# Mutating a minibinder against a DUF6455 protein

The binder covered a mostly helical surface on a DUF6455 domain-containing protein from Roseobacteraceae, where aromatic and aliphatic side chains lay among polar and positively charged ones. The starting design was a 63-residue minibinder that met this surface with two helices.

Target sequence: MTHHLTPLGTLNRHYWLAVSMAKASGADLVQAYADGRLSAQEWADVVHRCRGCDWVQQCECWLGKSEWGAQTVPSACMNAEVFEWIKLPPAVAKAEP

Starting binder sequence: GPSAPAAAALLLLMETEVIKKGLELMIEIMEEYSDESEEVAFRIFQEEFDKLVEEFEKELAQQ

In silico complex, binder last:
């Protein structure tokens, strides 16, 4: 008898799903880190949250249709709020969520 | 040996460190290849991150 019901999704798969969602939505991870809007731990939290997602097949389909750029993050994405917050300019970082 | 919950927590911590290294790697590659297209730099990052995960998985298998 295990202490868990379902293992998390694989690290590599969900890392690439999270990075792809950021690129498709225009959430610049590199700039956000440089501006202090995203820490390395917060990025790890994003990836692990993605690993618990039930919407993976639809996410992959959506990403396959997307071009890189300022697409609105689908509301079904568990990280939609984080990615949309990252898209805010650094001058509004004081209104952080 | 440790209990299953403790082993799962340790694995998650180790995976967390790999994810953090991936962000640092992304930053380094985007800077190093800043005179290339974003597509080229991103593809290089993809290859390097996949190697990092592969090495992690090899080390994990040796526990």
């Amino acid at each position: 008898m295990t202490h868990h019901l379902t293992p998390l999704g694989t690290l590599n798969r969900h890392y690439w799903l999270a990075v792809s969602m950021a690129k498709a939505s225009g959430a610049d991870l590199v700039q956000a880190y440089a501006d202090g809007r995203l820490s390395a731990q917060e990025w790890a939290d994003v990836v692990h949250r993605c690993r618990g997602c039930d919407w993976v097949q639809q996410c992959e389909c959506w990403l396959g249709k997307s071009e890189w750029g300022a697409q609105t993050v689908p509301s079904a994405c568990m990280n939609a709020e984080v990615f949309e917050w990252i898209k805010l300019p650094p001058a509004v970082a004081k209104a952080e969520p | 040996g440790p209990s299953a919950p403790a082993a799962a927590a340790l694995l998650l911590l180790m995976e967390t460190e790999v994810i953090k290294k991936g962000l640092e790697l992304m930053i380094e590659i985007m800077e190093e290849y800043s005179d290339e297209s974003e597509e080229v730099a991103f593809r290089i990052f993809q290859e390097e991150f996949d190697k990092l995960v592969e090495e992690f998985e090899k080390e994990l298998a040796q526990q």

Binder helix 1 lay across target L11, Y15, Y33 and the stretch from A40 to R51, while binder helix 2 covered the area around target W16. All structures and binding outcomes here were computed, and none was measured. Each mutant was built on and compared with the baseline, the best design up to that point.

## 1. I19M

I19M ranked worse than the starting design. In binder helix 1, I19 nestled among target L11, Y15, W43, A44, V47 and H48. Methionine kept these neighbors except W43, which suggested that branched isoleucine fitted the pocket better than a flexible, unbranched chain.

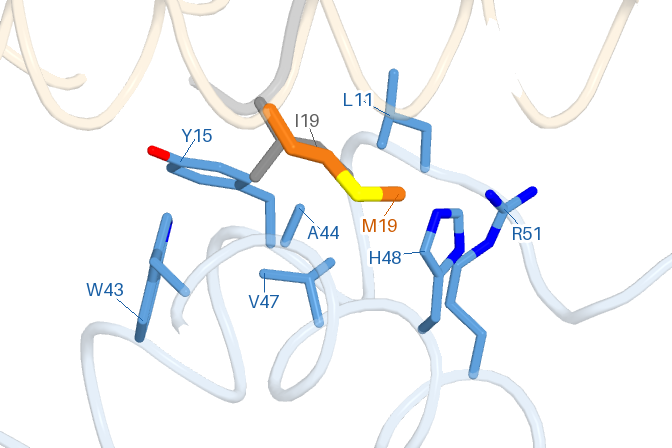
Binder I19M, with the old side chain in gray, the new one in orange and target residues, including Y15, W43 and V47, in blue. Each close-up shows one of several predicted models, with close polar atoms joined by dashes; the description keeps to bonds found in a majority of the models.

## 2. I19R

I19R was strongly disfavored by the calculation. The mutant could not be placed reliably on the target, so its contacts were unknown. Burying a long, charged side chain in the largely nonpolar pocket that had held isoleucine was probably too costly.

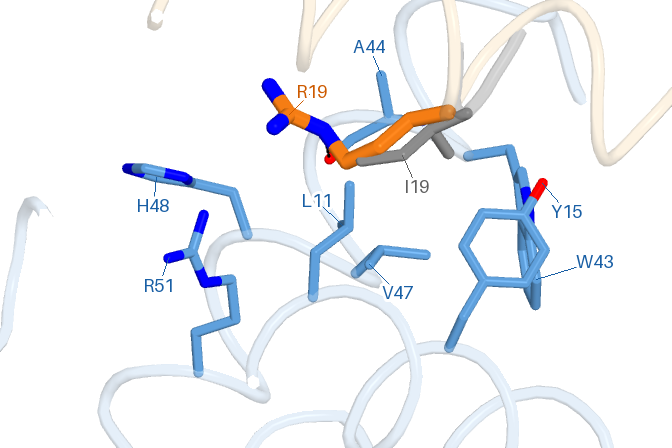
Binder I19R with target L11, Y15, W43 and V47.

## 3. M26H

M26H ranked better and became the baseline. Methionine, in binder helix 1, had touched target L29 and V30, whereas histidine touched only V30. A more polar ring may have suited this edge of the interface, but the contacts did not explain the gain.

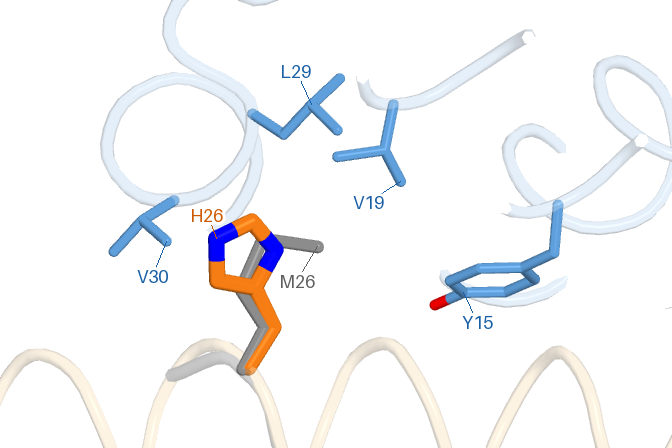
Binder M26H with target Y15, V19, L29 and V30.

## 4. E39D

E39D left the ranking essentially unchanged and was not kept. Neither acid made a lasting target contact from this helix 2 position. Target Y15 lost its hydrogen bond with the binder's G22 backbone and its contact with binder F45, at no evident cost.

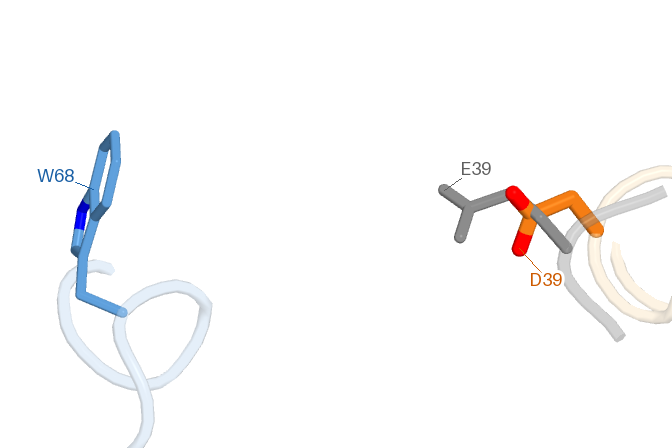
Binder E39D with target W68.

## 5. L12R

L12R ranked about level with the baseline, which stayed in place. Leucine, in binder helix 1, rested against target H48. Arginine preserved that contact and added a hydrogen bond to it, a gain perhaps offset by the cost of ordering a long, hydrated side chain.

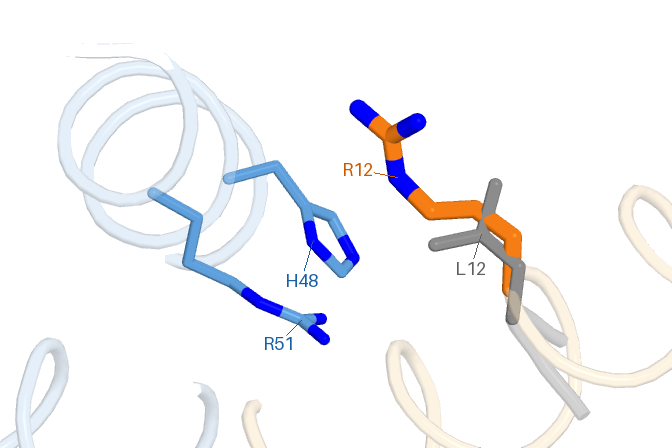
Binder L12R with target H48 and R51.

## 6. E15R

E15R was predicted to weaken binding. The glutamate in binder helix 1 had touched target L11 and formed a salt bridge with target R51. Arginine still reached the leucine but put like charges close together, the likely source of the penalty. The binder's G22 backbone also lost its hydrogen bond to target Y15.

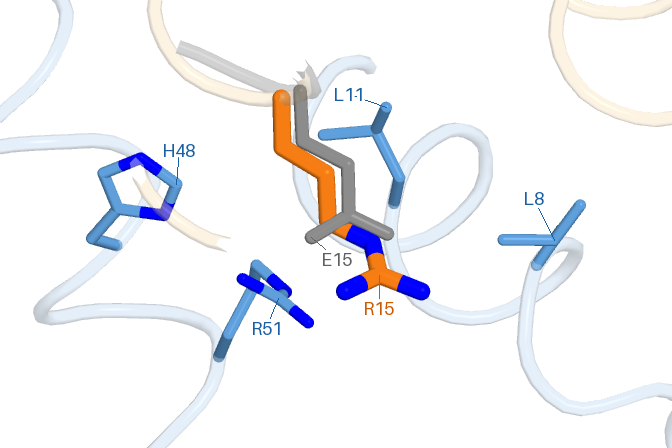
Binder E15R with target L8, L11, H48 and R51.

## 7. E15N+Q46K+F49W

E15N+Q46K+F49W was inferior by the score. Binder N15 stayed against target L11 but lacked the salt bridge to target R51. In binder helix 2, K46 touched target W16 as glutamine had. Binder W49 retained target Y15, added contact with target W16 and hydrogen-bonded to target N12. The missing charge pair may have outweighed those additions, although the mutations were not separated.

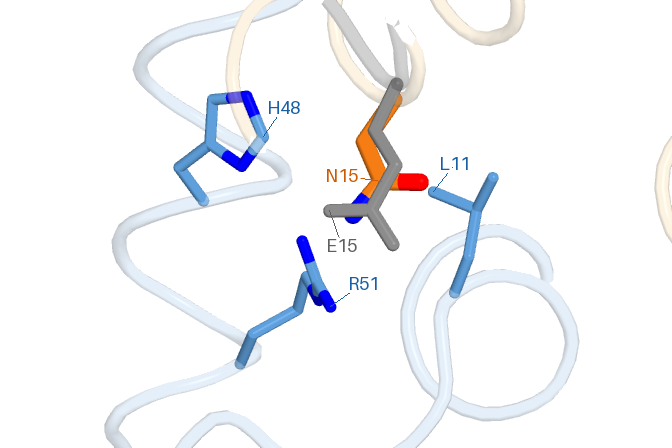
Binder E15N with target L11, H48 and R51.

## 8. M30N+F45E+Q46R

The calculation favored M30N+F45E+Q46R, and all three joined M26H in the baseline. In binder helix 1, N30 settled against target V30, which methionine had only grazed. In helix 2, F45E traded target Y15 for W16, and Q46R maintained contact with that same tryptophan.

Elsewhere, binder E38 and F42 gained contact with target W68, binder H26 moved from target V30 to L29, and binder L23 lost a backbone hydrogen bond to target Y15. Better coverage of the target's tryptophans may have helped, and arginine can stack well on such rings, but no single mutation could be credited.

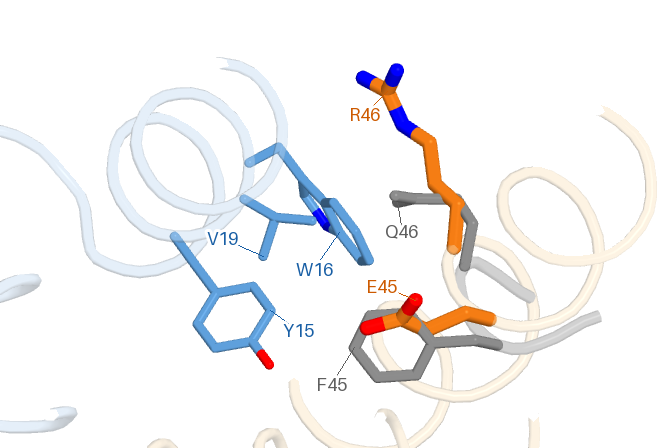
Binder F45E+Q46R with target Y15, W16 and V19.

## 9. L12R+K20Q+E54A

The predicted effect of L12R+K20Q+E54A was negative. Binder R12 added a hydrogen bond to its contact with target H48, and position 54 in helix 2 had no persistent target partner before or after. In helix 1, binder K20 had leaned on target A40 and Q41 and hydrogen-bonded to the latter. Glutamine lost only the packing against target Q41, making K20Q a plausible but unproven cause.

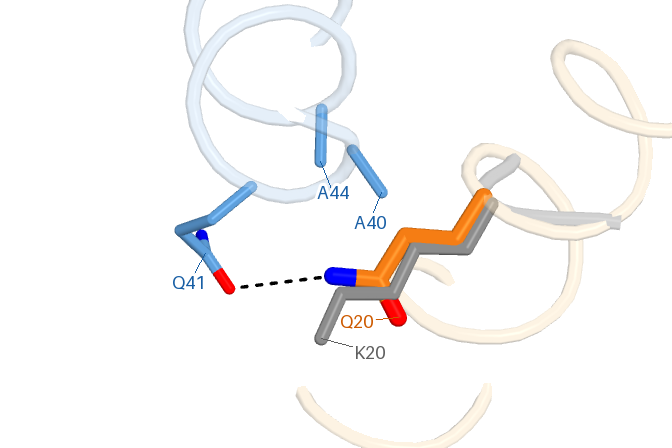
Binder K20Q with target A40, Q41 and A44.

## 10. F42E

F42E ranked worse. From binder helix 2, phenylalanine had covered target W16, V19, K23 and W68. Glutamate exchanged all of this for a salt bridge with target K23, while binder E38 and E39 lost touch with target W68. The charge pair apparently could not replace an aromatic ring on this mostly nonpolar patch.

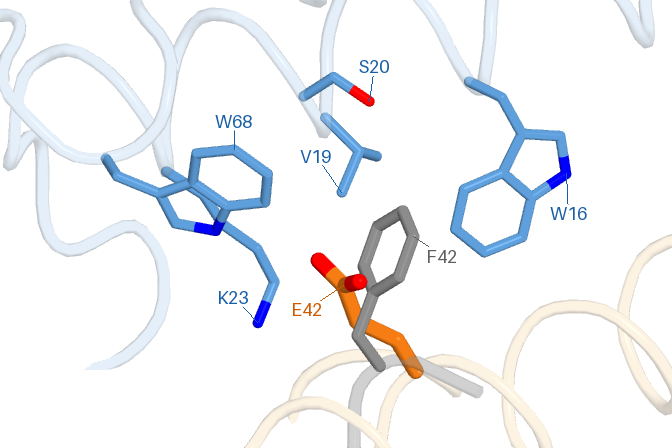
Binder F42E with target W16, V19, K23 and W68.

## 11. K20L+E38Y+R46T

K20L+E38Y+R46T ranked far worse. Binder L20 met target A44 in place of A40 and Q41, with no hydrogen bond. Binder Y38 gave up target W68 and only brushed target K23, and the short binder T46 no longer held target W16. The binder shifted, separating its N30 from target V30 and its F42 from target W68. These scattered losses could not be assigned to one mutation.

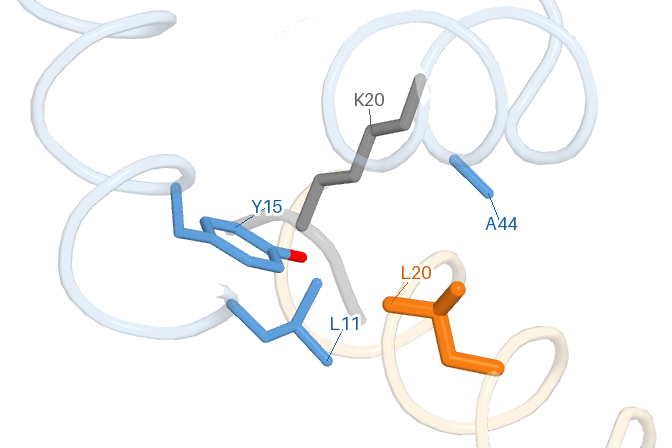
Binder K20L with target L11, Y15 and A44, the old binder superimposed on the new pose.

## 12. L12R

On the updated baseline, L12R again made little difference to the ranking and was not adopted. This time arginine only skimmed target H48, where leucine had sat closely. Tight contact at binder position 12 therefore seemed dispensable.

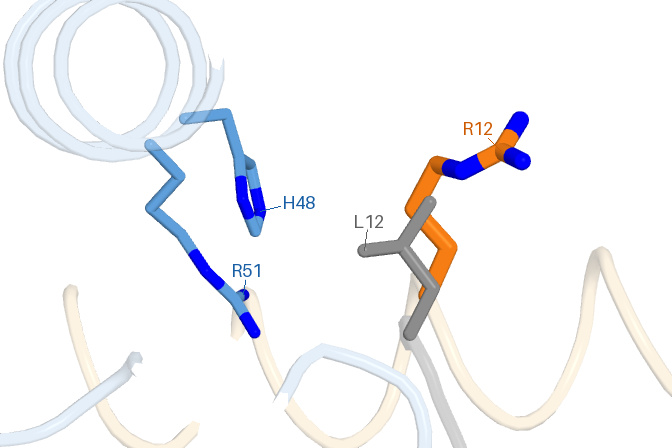
Binder L12R beside target H48 and R51.

## 13. L12R+K20Q+F42E

L12R+K20Q+F42E was disfavored by the calculation. Binder R12 made only slight contact with target H48, and binder Q20 kept the hydrogen bond to target Q41 without the packing. Binder E42 again swapped aromatic contacts for a salt bridge to target K23. Binder E39 also left target W68, and binder D50 lost its hydrogen bond to target W16. The result was consistent with that of F42E alone.

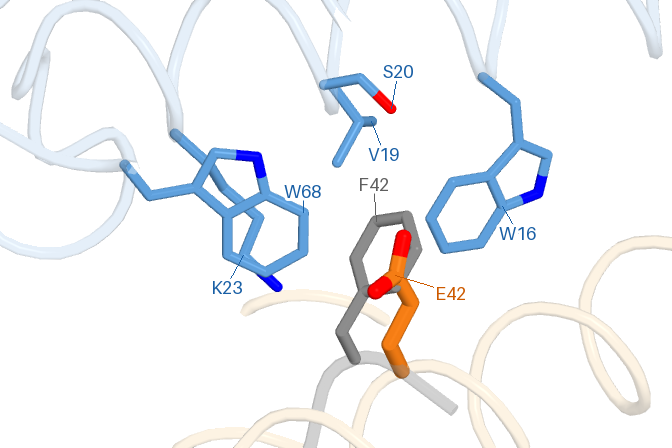
Binder F42E beside target W16, V19, S20, K23 and W68.

## 14. E15V+F49A+D50G

E15V+F49A+D50G was predicted to weaken binding greatly. Binder V15 touched target Y15 instead of L11 and R51. Binder A49 lost the ring contacts with target Y15 and W16 and scarcely reached target L11, while binder G50 lacked aspartate's hydrogen bonds to target N12 and W16. The binder docked differently, probably because several anchors had gone at once. Glycine may also have loosened helix 2.

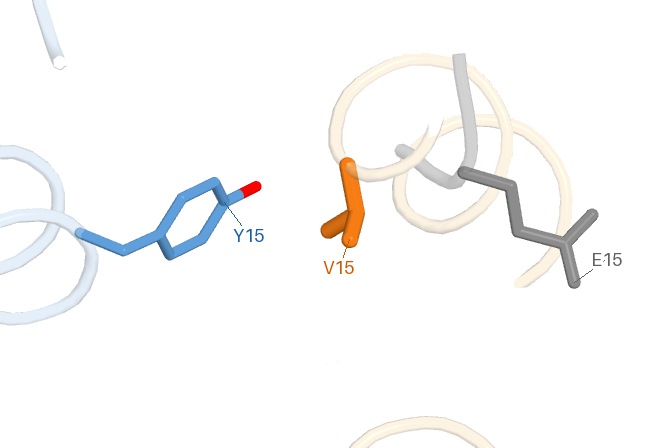
Binder E15V with target Y15, the old binder superimposed on the new pose.

## 15. K20Q

K20Q alone was inferior by the score. Glutamine stayed against target A40 but lost both the packing and the hydrogen bond with target Q41. That packing was absent from every mutant carrying K20Q, which suggested that lysine's longer chain mattered, although its charge may also have contributed.

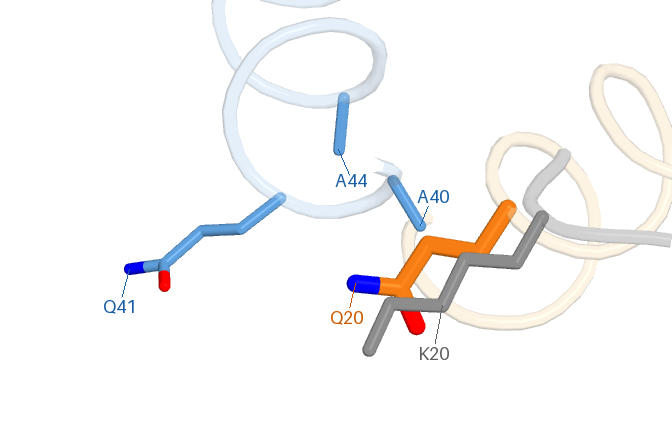
Binder K20Q beside target A40, Q41 and A44.

## 16. T16Q

T16Q had a large negative predicted effect. Threonine, in binder helix 1, had hydrogen-bonded to target H48, and no trustworthy arrangement of the complex emerged with glutamine. Since glutamine can also form hydrogen bonds, its greater length was a likely problem.

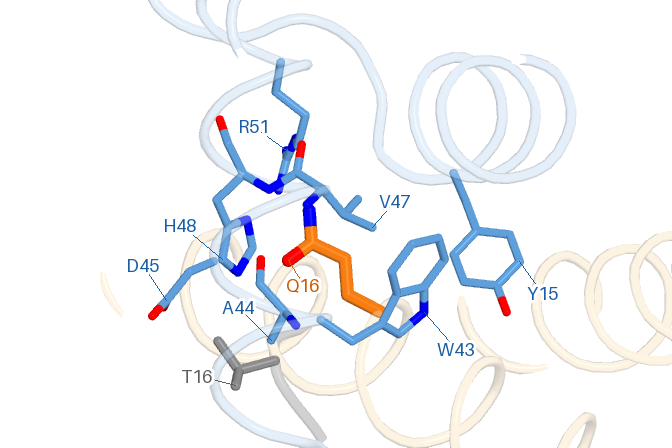
Binder T16Q with target A44, D45, V47 and H48, the mutant superimposed on the earlier design's pose.

## The final design and what the target favored

The best design was M26H+M30N+F45E+Q46R. It ranked better than the start, and its interface was predicted with confidence.

Final binder sequence: GPSAPAAAALLLLMETEVIKKGLELHIEINEEYSDESEEVAFRIEREEFDKLVEEFEKELAQQ

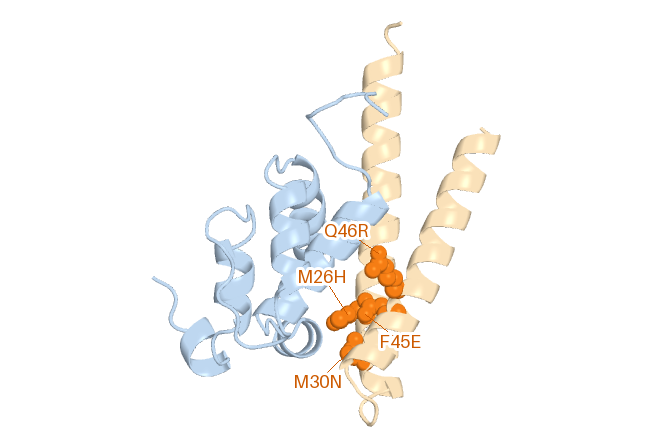
The final complex, with the target in pale blue, the binder in pale orange and side chains that differ from the start as orange spheres.

On binder helix 1, the predictions favored a branched, nonpolar I19 in the pocket by target W43. Around it they preferred an acidic E15 facing target R51, a small, hydrogen-bonding T16 at target H48, and a long K20 along target Q41. Binder position 26 did better with histidine than methionine, and position 12 accepted leucine or arginine.

On binder helix 2, they favored an aromatic F42 against target W16 and W68. Support for the binder's aromatic F49 and hydrogen-bonding D50 came only from combined mutations, as did support for its N30, E45 and R46. The calculations argued against a charge in place of binder I19 or F42, a positive residue facing target R51, a longer side chain at binder position 16 and a shorter, neutral one at position 20.